# Side-chain swaps in a minibinder against archaeal ribosomal protein S9

The site on archaeal 30S ribosomal protein S9 posed a problem of mixed chemistry. Its helices presented leucine, isoleucine and valine close to several arginines, so a partner had to cover a greasy surface while accommodating positive charge.

Target sequence: MPAGRKLPLTVSASIKTSRANATFKPGKGTIRVNSFSLNAWGTELQRQLAIIPVKLLPDKFKDVDVEINVRGGGPISQARAVMVALARGISRWTRLSGVKKILESYEEHILSGDPRRTEPKKFGGPGPRRRFQKSYR

Starting binder, 86 residues: QKEKEKLRKEVLKELKEFAKEKIKELEEMGYSPKDSEIIFDTAIDFVEVVFEESPDLSKEDIRELGEEAIEFMVNKFKEFLEKANQ

Here is the predicted structure of the unmutated complex.
Amino acid sequence: MPAGRKLPLTVSASIKTSRANATFKPGKGTIRVNSFSLNAWGTELQRQLAIIPVKLLPDKFKDVDVEINVRGGGPISQARAVMVALARGISRWTRLSGVKKILESYEEHILSGDPRRTEPKKFGGPGPRRRFQKSYR
Amino acid sequence: QKEKEKLRKEVLKELKEFAKEKIKELEEMGYSPKDSEIIFDTAIDFVEVVFEESPDLSKEDIRELGEEAIEFMVNKFKEFLEKANQ
């Protein structure tokens, strides 16, 4: 069962008159732009601009497939739009799935330092009560 | 903590300085000023999106990602110039 049923995520990006729409879904790291593999899309410069998020965050792209459609504008603006769509989508994708998870409650109860705090790992105050489960609050 | 806006401006300023240093290497190889705009604008687009979409990343992590993006692009432009000089 894939990780709790991840629904596809769509994002868009615009650079000047170029517009890219990207759809992320669980997968094995395949990225396509206008039906071409990213490695075959466009010119080499366009590919190298578009691939920046994948090169910088490779572990995050290993479990997703991304389909991107880009149109409008010139070739560099299209590559930048694809790049932004990838960066925006992977950031949202990993926040949704990566809130990583219940597994972090094994090891770290504080998510990113925000206090929506579950239970402190120890006593914060003179928990005059900590022999028990502190969850009666 | 609302140093966020100040930190964002500081990160962008540091990335501009970093980009200028790296781009000077390309200018000595003869690439055009338009290529330097592409490198800088693309790196800024990336960093602003990451900053906007990932509030849990530290500003230092975001700055490092931006510097890596600039270095990646600079290295690719050097490769393009070397091929053109062949």

The starting minibinder met this surface with its second and third helices. At each step, a script made one or more swaps in the best design so far, the incumbent, and the variant was compared with it. All structures and binding outcomes here were computed, and none was measured.

## Hydrophobic packing and the arginine patch

Step 1 made the swap Ile38→Trp in the binder's helix 2, where isoleucine had rested on the target's Leu49 and Ile76. With it came much looser predicted binding. Tryptophan kept both partners and reached the target's Leu45, but the binder shifted. The indole was probably too bulky for this spot, despite the added contact.

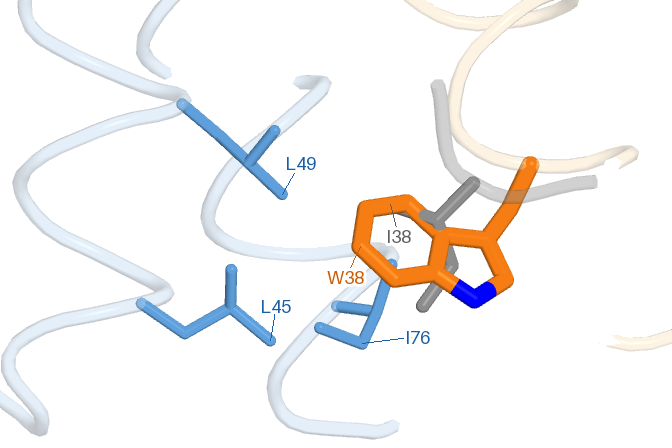
Ile38→Trp beside target Leu45, Leu49 and Ile76, with the old side chain gray, the new one orange and the target's residues blue. These views use one predicted model apiece and draw its polar contacts as dashes; the text counts only contacts that most of the models share.

Step 2 introduced Glu52→Asn in helix 2, replacing a glutamate that only grazed the target's Arg88. Against the incumbent, the variant lost heavily on predicted affinity. Asparagine made no lasting contact. Removing a negative charge near the arginines may have mattered, although so faint a contact did not explain so large a loss.

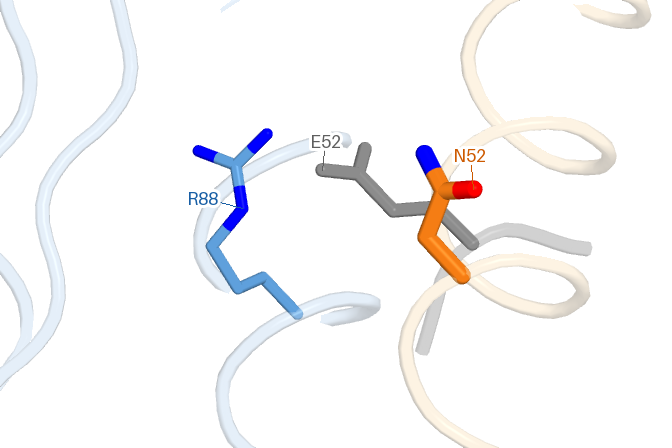
Glu52→Asn near target Arg88.

Step 3 tested Met73→Leu in helix 3, where methionine lay against the target's Leu49 and Ile52. The swap amounted to an upgrade in predicted binding, and the variant became the incumbent. Leucine touched the same residues in an adjusted pose. Its branched, less flexible side chain may have fitted this aliphatic surface better.

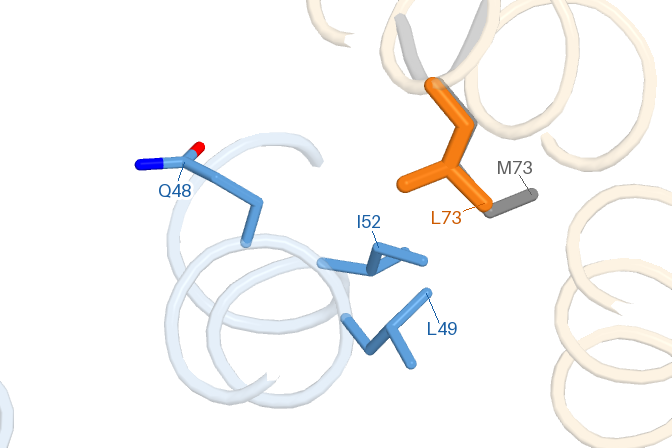
Met73→Leu with target Gln48, Leu49 and Ile52, the old binder laid onto the new pose.

Step 4 paired Glu53→Trp in helix 2 with Phe77→Gln in helix 3. Glu53 had formed salt bridges with the target's Arg88, Arg92 and Arg95, while Phe77 covered the target's Leu45. The pair seemed to hurt predicted binding severely. Trp53 still lay along the patch and kept a backbone hydrogen bond to Arg95, but could form no salt bridges. Gln77 left Leu45 and hydrogen-bonded to the target's Gln48, and the binder's Phe80 also came off Leu45. Lost charge pairing and lost hydrophobic cover were both plausible causes.

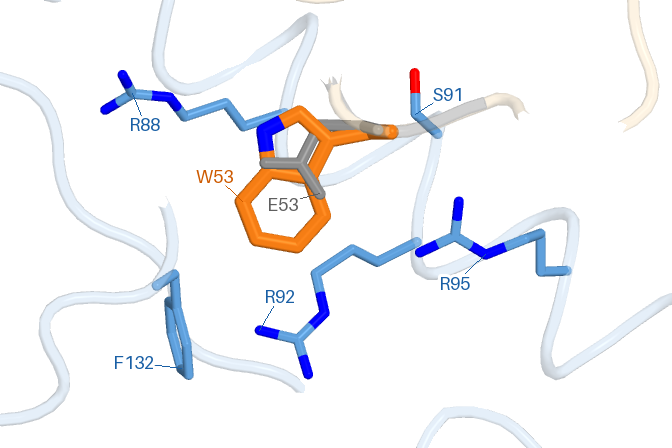
Glu53→Trp with target Arg88, Ser91, Arg92 and Arg95, the old binder laid onto the new pose.

Step 5 combined Phe46→Ile in helix 2 with Ser54→Asn in the following loop. Phe46 had nestled among the target's Ile52, Pro53, Leu56, Met83 and Ala87, whereas Ser54 merely brushed the target's Ser91. Predicted binding was greatly impaired. Ile46 reached only Met83, and Asn54 had no stable partner. The shorter isoleucine probably underfilled the space the ring had occupied, though neither swap was tested alone.

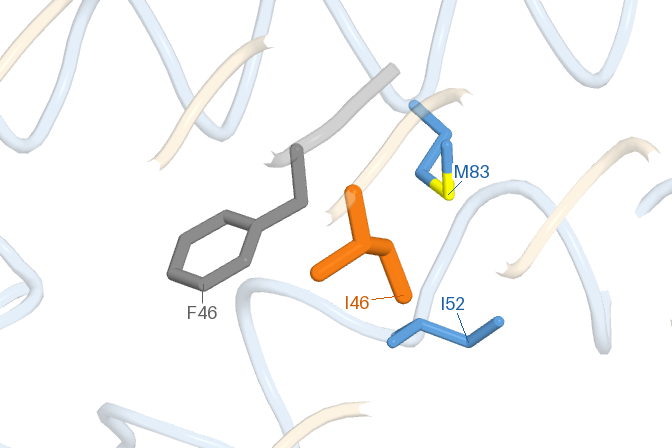
Phe46→Ile with target Ile52 and Met83, the old binder laid onto the new pose.

Step 6 made Asp41→Asn in helix 2, at a residue in marginal contact with the target's Arg80. Predicted binding held about steady, and the incumbent stayed. Asparagine grazed Arg80 in the same way, while the binder's Glu52 lost a salt bridge it had by then formed with the target's Arg88. The charge at position 41 apparently contributed little.

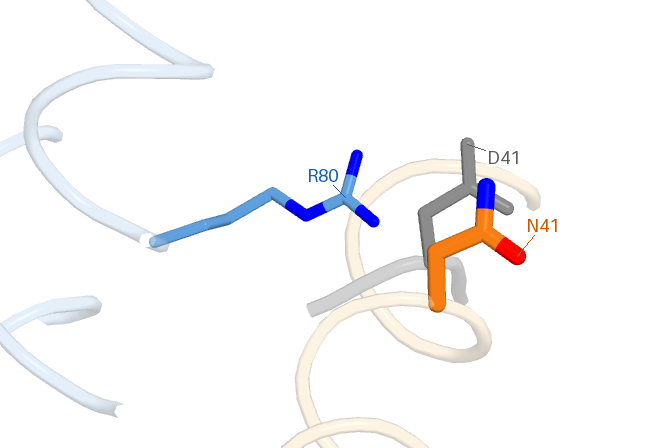
Asp41→Asn beside target Arg80.

Step 7 joined Tyr31→Trp, at a loop position clear of the target, to Glu53→Lys, at the acid paired with the arginine patch. The variant lost to the incumbent by a wide margin on predicted affinity. Trp31 remained out of contact, while Lys53 touched the target's Ser91 and put a positive charge near its Arg92. The binder's Glu52 also parted from the target's Arg88. Trading attraction for repulsion was the likeliest cause.

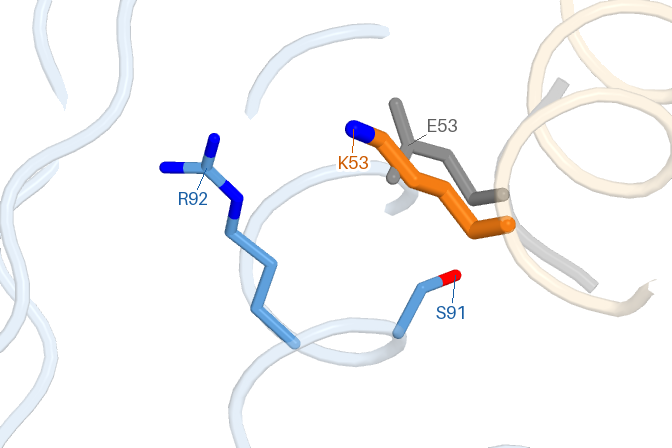
Glu53→Lys with target Ser91 and Arg92, the old binder laid onto the new pose.

## Margins of the interface and the helix 2 face

Step 8 introduced Leu57→Ala in the loop after helix 2 and Glu79→Lys in helix 3. Neither original residue had a consistent target contact. Together they were a downgrade to predicted binding. The replacements made no contact either, but the binder moved and its Glu53 lost the salt bridge to the target's Arg88. Altered loop packing or a more positive binder might have been responsible; direct contacts offered no explanation.

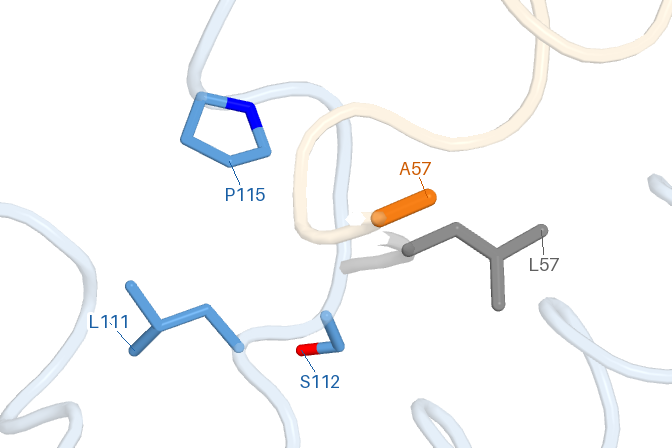
Leu57→Ala, with target Leu111, Ser112 and Pro115 drawn.

Step 9 made Glu53→Lys, Phe77→Gln, Glu79→Ser and Phe80→Leu. Glu53 had engaged the arginine patch, both phenylalanines had lain on the target's Leu45, Phe80 had also met its Glu44, and Glu79 had been free. The set appeared to hurt predicted binding badly. The variant could not be placed on the target with confidence, so no new contacts could be assigned. Reversing a charge while removing aromatic cover probably weakened both ends of the site.

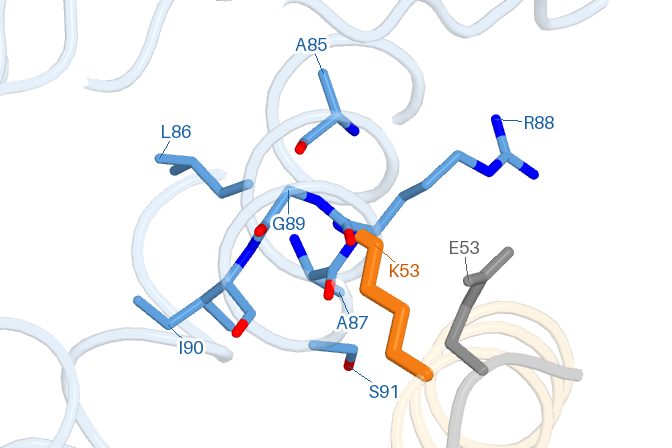
Glu53→Lys with target Ala87, Arg88 and Ser91, the variant laid onto the earlier design's pose.

Step 10 tested Val49→Thr in helix 2, where valine sat against the target's Val84, Ala87 and Arg88. Predicted binding was essentially unchanged, and the swap was not kept. Threonine retained the same partners. Its valine-like shape presumably sufficed, with the hydroxyl tolerated at this partly polar boundary.

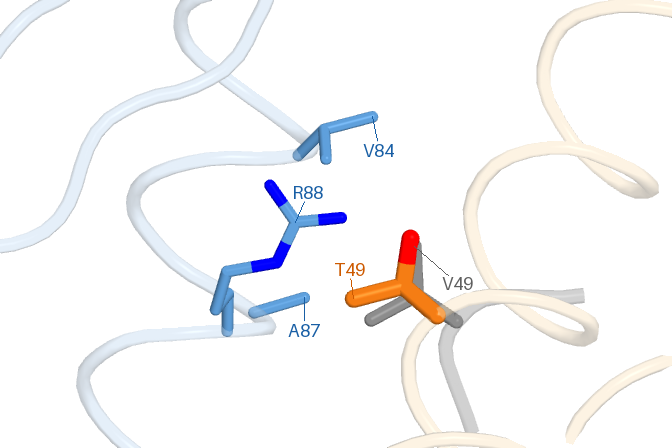
Val49→Thr against target Val84, Ala87 and Arg88.

Step 11 combined Gln1→Ser, Val49→Thr, Glu53→Asp and Phe80→Met. Gln1 had no target partner, Val49 lay on the target's Val84, Ala87 and Arg88, Glu53 bridged the arginine patch, and Phe80 touched the target's Glu44 and Leu45. The result was tighter predicted binding, and all four swaps passed into the new incumbent.

Ser1 stayed free, Thr49 kept valine's partners, and Met80 rested on Leu45. Asp53 held the salt bridges to the target's Arg88 and Arg92, although the binder's Glu52 lost its bridge to Arg88. The binder's loop now engaged as well: Ser54 hydrogen-bonded to the target's Ser91, Asp56 paired with its Arg95, and Leu57 met its Leu96. A shorter acid may have let the loop approach, but no single swap could be credited.

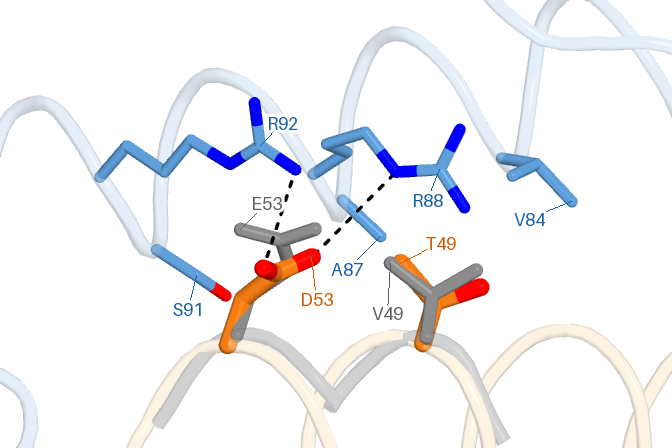
Glu53→Asp and Val49→Thr with target Val84, Ala87, Arg88, Ser91 and Arg92, the old binder laid onto the new pose.

## Helix 3 and the connecting loop

Step 12 introduced Phe18→Tyr in helix 1, Thr49→Val in helix 2, and Asp61→Val and Glu64→Pro in helix 3. Phe18 had been clear of the target, and Thr49 had lain on its Val84, Ala87 and Arg88. Asp61 had touched the target's Val99, and Glu64 had skimmed its Leu103. The variant lost to the incumbent on predicted affinity.

Tyr18 stayed free and Val49 kept the same partners, while Val61 met the target's Leu103 and Pro64 grazed its Tyr106. The binder's Glu52 took over the target's Arg88 from Asp53, and Ser54 lost its hydrogen bond. Proline, which lacks a backbone amide hydrogen, may have disturbed helix 3 and the adjoining loop, though its effect was not isolated.

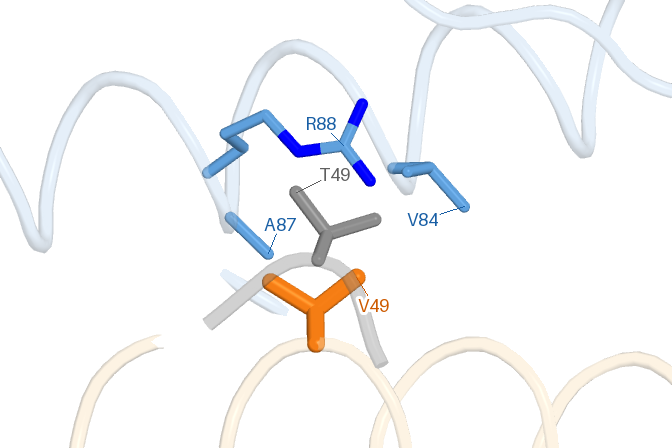
Thr49→Val against target Val84, Ala87 and Arg88.

Step 13 made Glu64→Lys and Phe72→Leu in helix 3. Glu64 had only skimmed the target's Leu103, whereas Phe72 spanned its Ile51, Ile52, Lys55 and Tyr106. The pair proved a downgrade to predicted binding. Lys64 found no partner, and Leu72 retained only Ile52 and Lys55. The binder's Asp56, Leu57 and Asp61 also lost their contacts with the target's loop. Reduced coverage at position 72 was a plausible cause, but the charge reversal could have contributed.

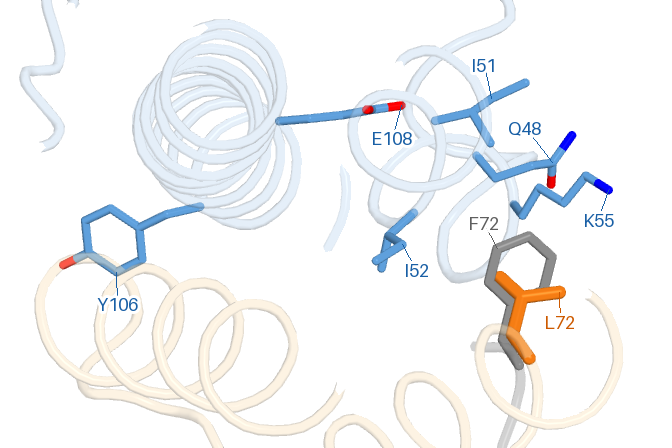
Phe72→Leu with target Ile51, Ile52, Lys55 and Tyr106.

Step 14 combined Ile38→Trp, Asp56→Trp, Asp61→Thr and Met80→Val. Ile38 had rested on the target's Leu49 and Ile76, and Asp56 had paired with its Arg95. Asp61 and Met80 had touched the target's Val99 and Leu45, respectively. These swaps seemed to hurt predicted binding greatly, and no reliable bound arrangement emerged. Trp38 had already been unfavorable alone, and removing the acid opposite Arg95 may have added to the damage.

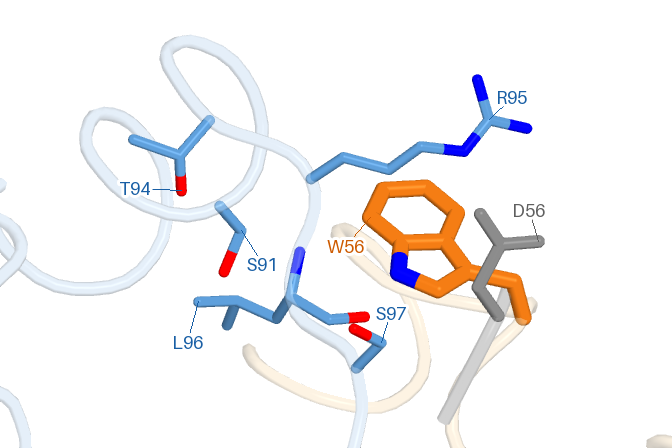
Asp56→Trp with target Ser91, Arg95, Leu96 and Ser97, the variant laid onto the earlier design's pose.

Step 15 tested Lys83→Arg near the end of helix 3, where lysine had no persistent target contact. Predicted binding was about the same, so the incumbent remained. Arginine did form a salt bridge with the target's Glu44. A pair at the rim, competing with water, probably offered little net gain.

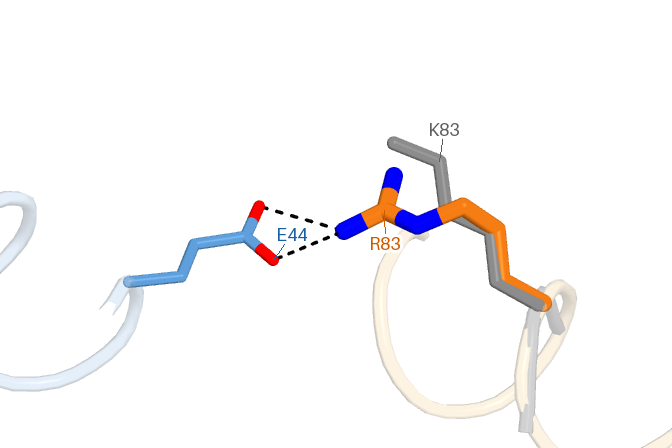
Lys83→Arg with target Glu44, the old binder laid onto the new pose.

Step 16 introduced Val50→Leu in helix 2 and Leu57→Met in the loop. Val50 had lightly touched the target's Ala87, Ser91 and Leu96, while Leu57 lay against its Leu96, Ser97 and Val99. Tighter binding was predicted, and the variant became the incumbent. Leu50 only brushed Ser91 and Leu96, and Met57 kept just Leu96, so direct contacts did not explain the gain. The binder's Glu52 regained its salt bridge to the target's Arg88, suggesting that the pair had helped to reseat helix 2.

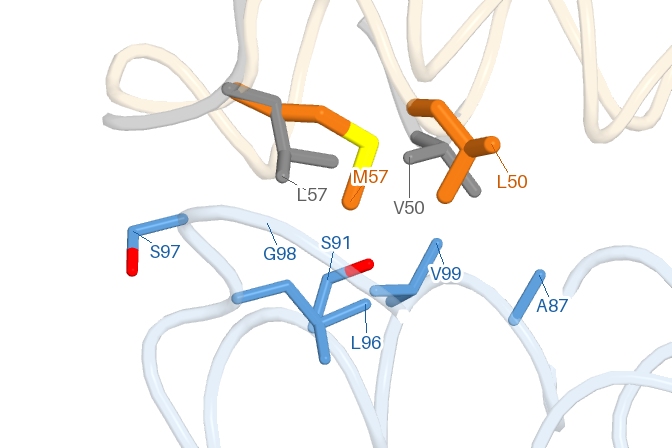
Leu57→Met and Val50→Leu with target Ala87, Ser91, Leu96, Ser97 and Val99.

Step 17 made Ile70→Val in helix 3, at a position without a stable target contact. The variant roughly tied with the incumbent on predicted affinity and was not retained. Valine also stayed clear of the target. The binder's Asp41 gained a salt bridge to the target's Arg80 without evident benefit, consistent with the indifference of that position in step 6.

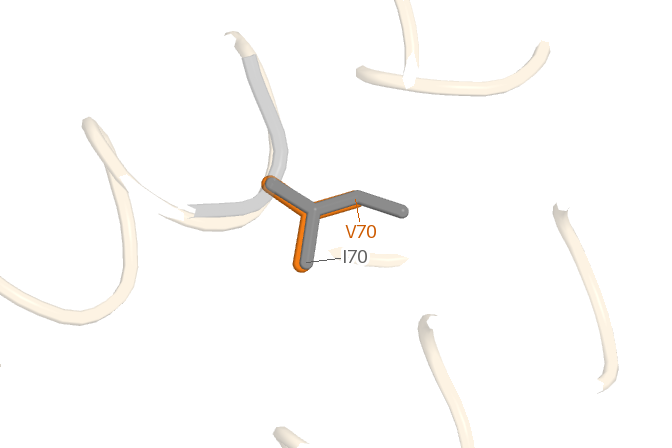
Ile70→Val, with the old binder laid onto the new pose and no target residue close enough to draw.

## The interface as a whole

The best design was the step 16 variant, carrying Gln1→Ser, Val49→Thr, Val50→Leu, Glu53→Asp, Leu57→Met, Met73→Leu and Phe80→Met. It was predicted to bind far better than the starting design, with a confidently modelled interface.

Final binder sequence: SKEKEKLRKEVLKELKEFAKEKIKELEEMGYSPKDSEIIFDTAIDFVETLFEDSPDMSKEDIRELGEEAIEFLVNKFKEMLEKANQ

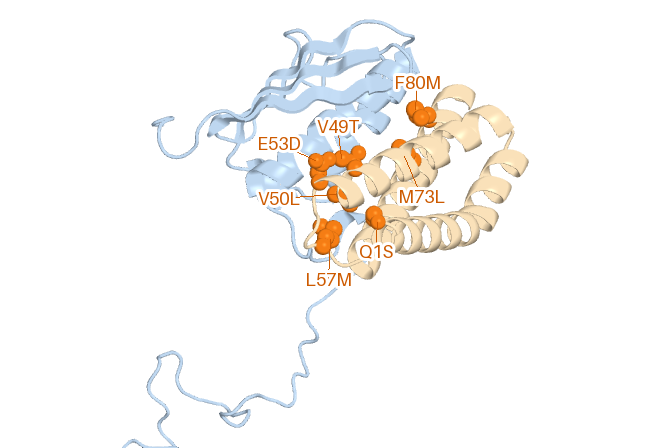
The final complex, with the target pale blue, the binder pale orange and side chains that differ from the start shown as orange spheres.

The predictions favored well-fitted hydrophobic side chains over the target's aliphatic surface. On the binder, these were Ile38 against the target's Leu49 and Ile76, and Leu73 against its Leu49 and Ile52. Aromatic rings at binder positions 46, 72 and 77 also appeared valuable, though each was replaced only alongside other swaps. Position 49 accepted either valine or threonine.

Opposite the target's arginines, the predictions favored acids: the binder's Glu52 and Asp53 toward Arg88, Asp53 also toward Arg92, and Asp56 toward Arg95. The binder's Asp45 paired with Arg80 but was never varied. In the binder's loop, Ser54 and Met57 extended the interface to the target's Ser91 and Leu96.

The predictions argued against tryptophan at binder position 38, asparagine at 52, and combinations that removed the acid at 53 or stripped the central aromatic rings. Extra salt bridges at the rim brought no clear computed advantage. What they favored overall was close hydrophobic packing, bordered by negative charge facing the arginine patch.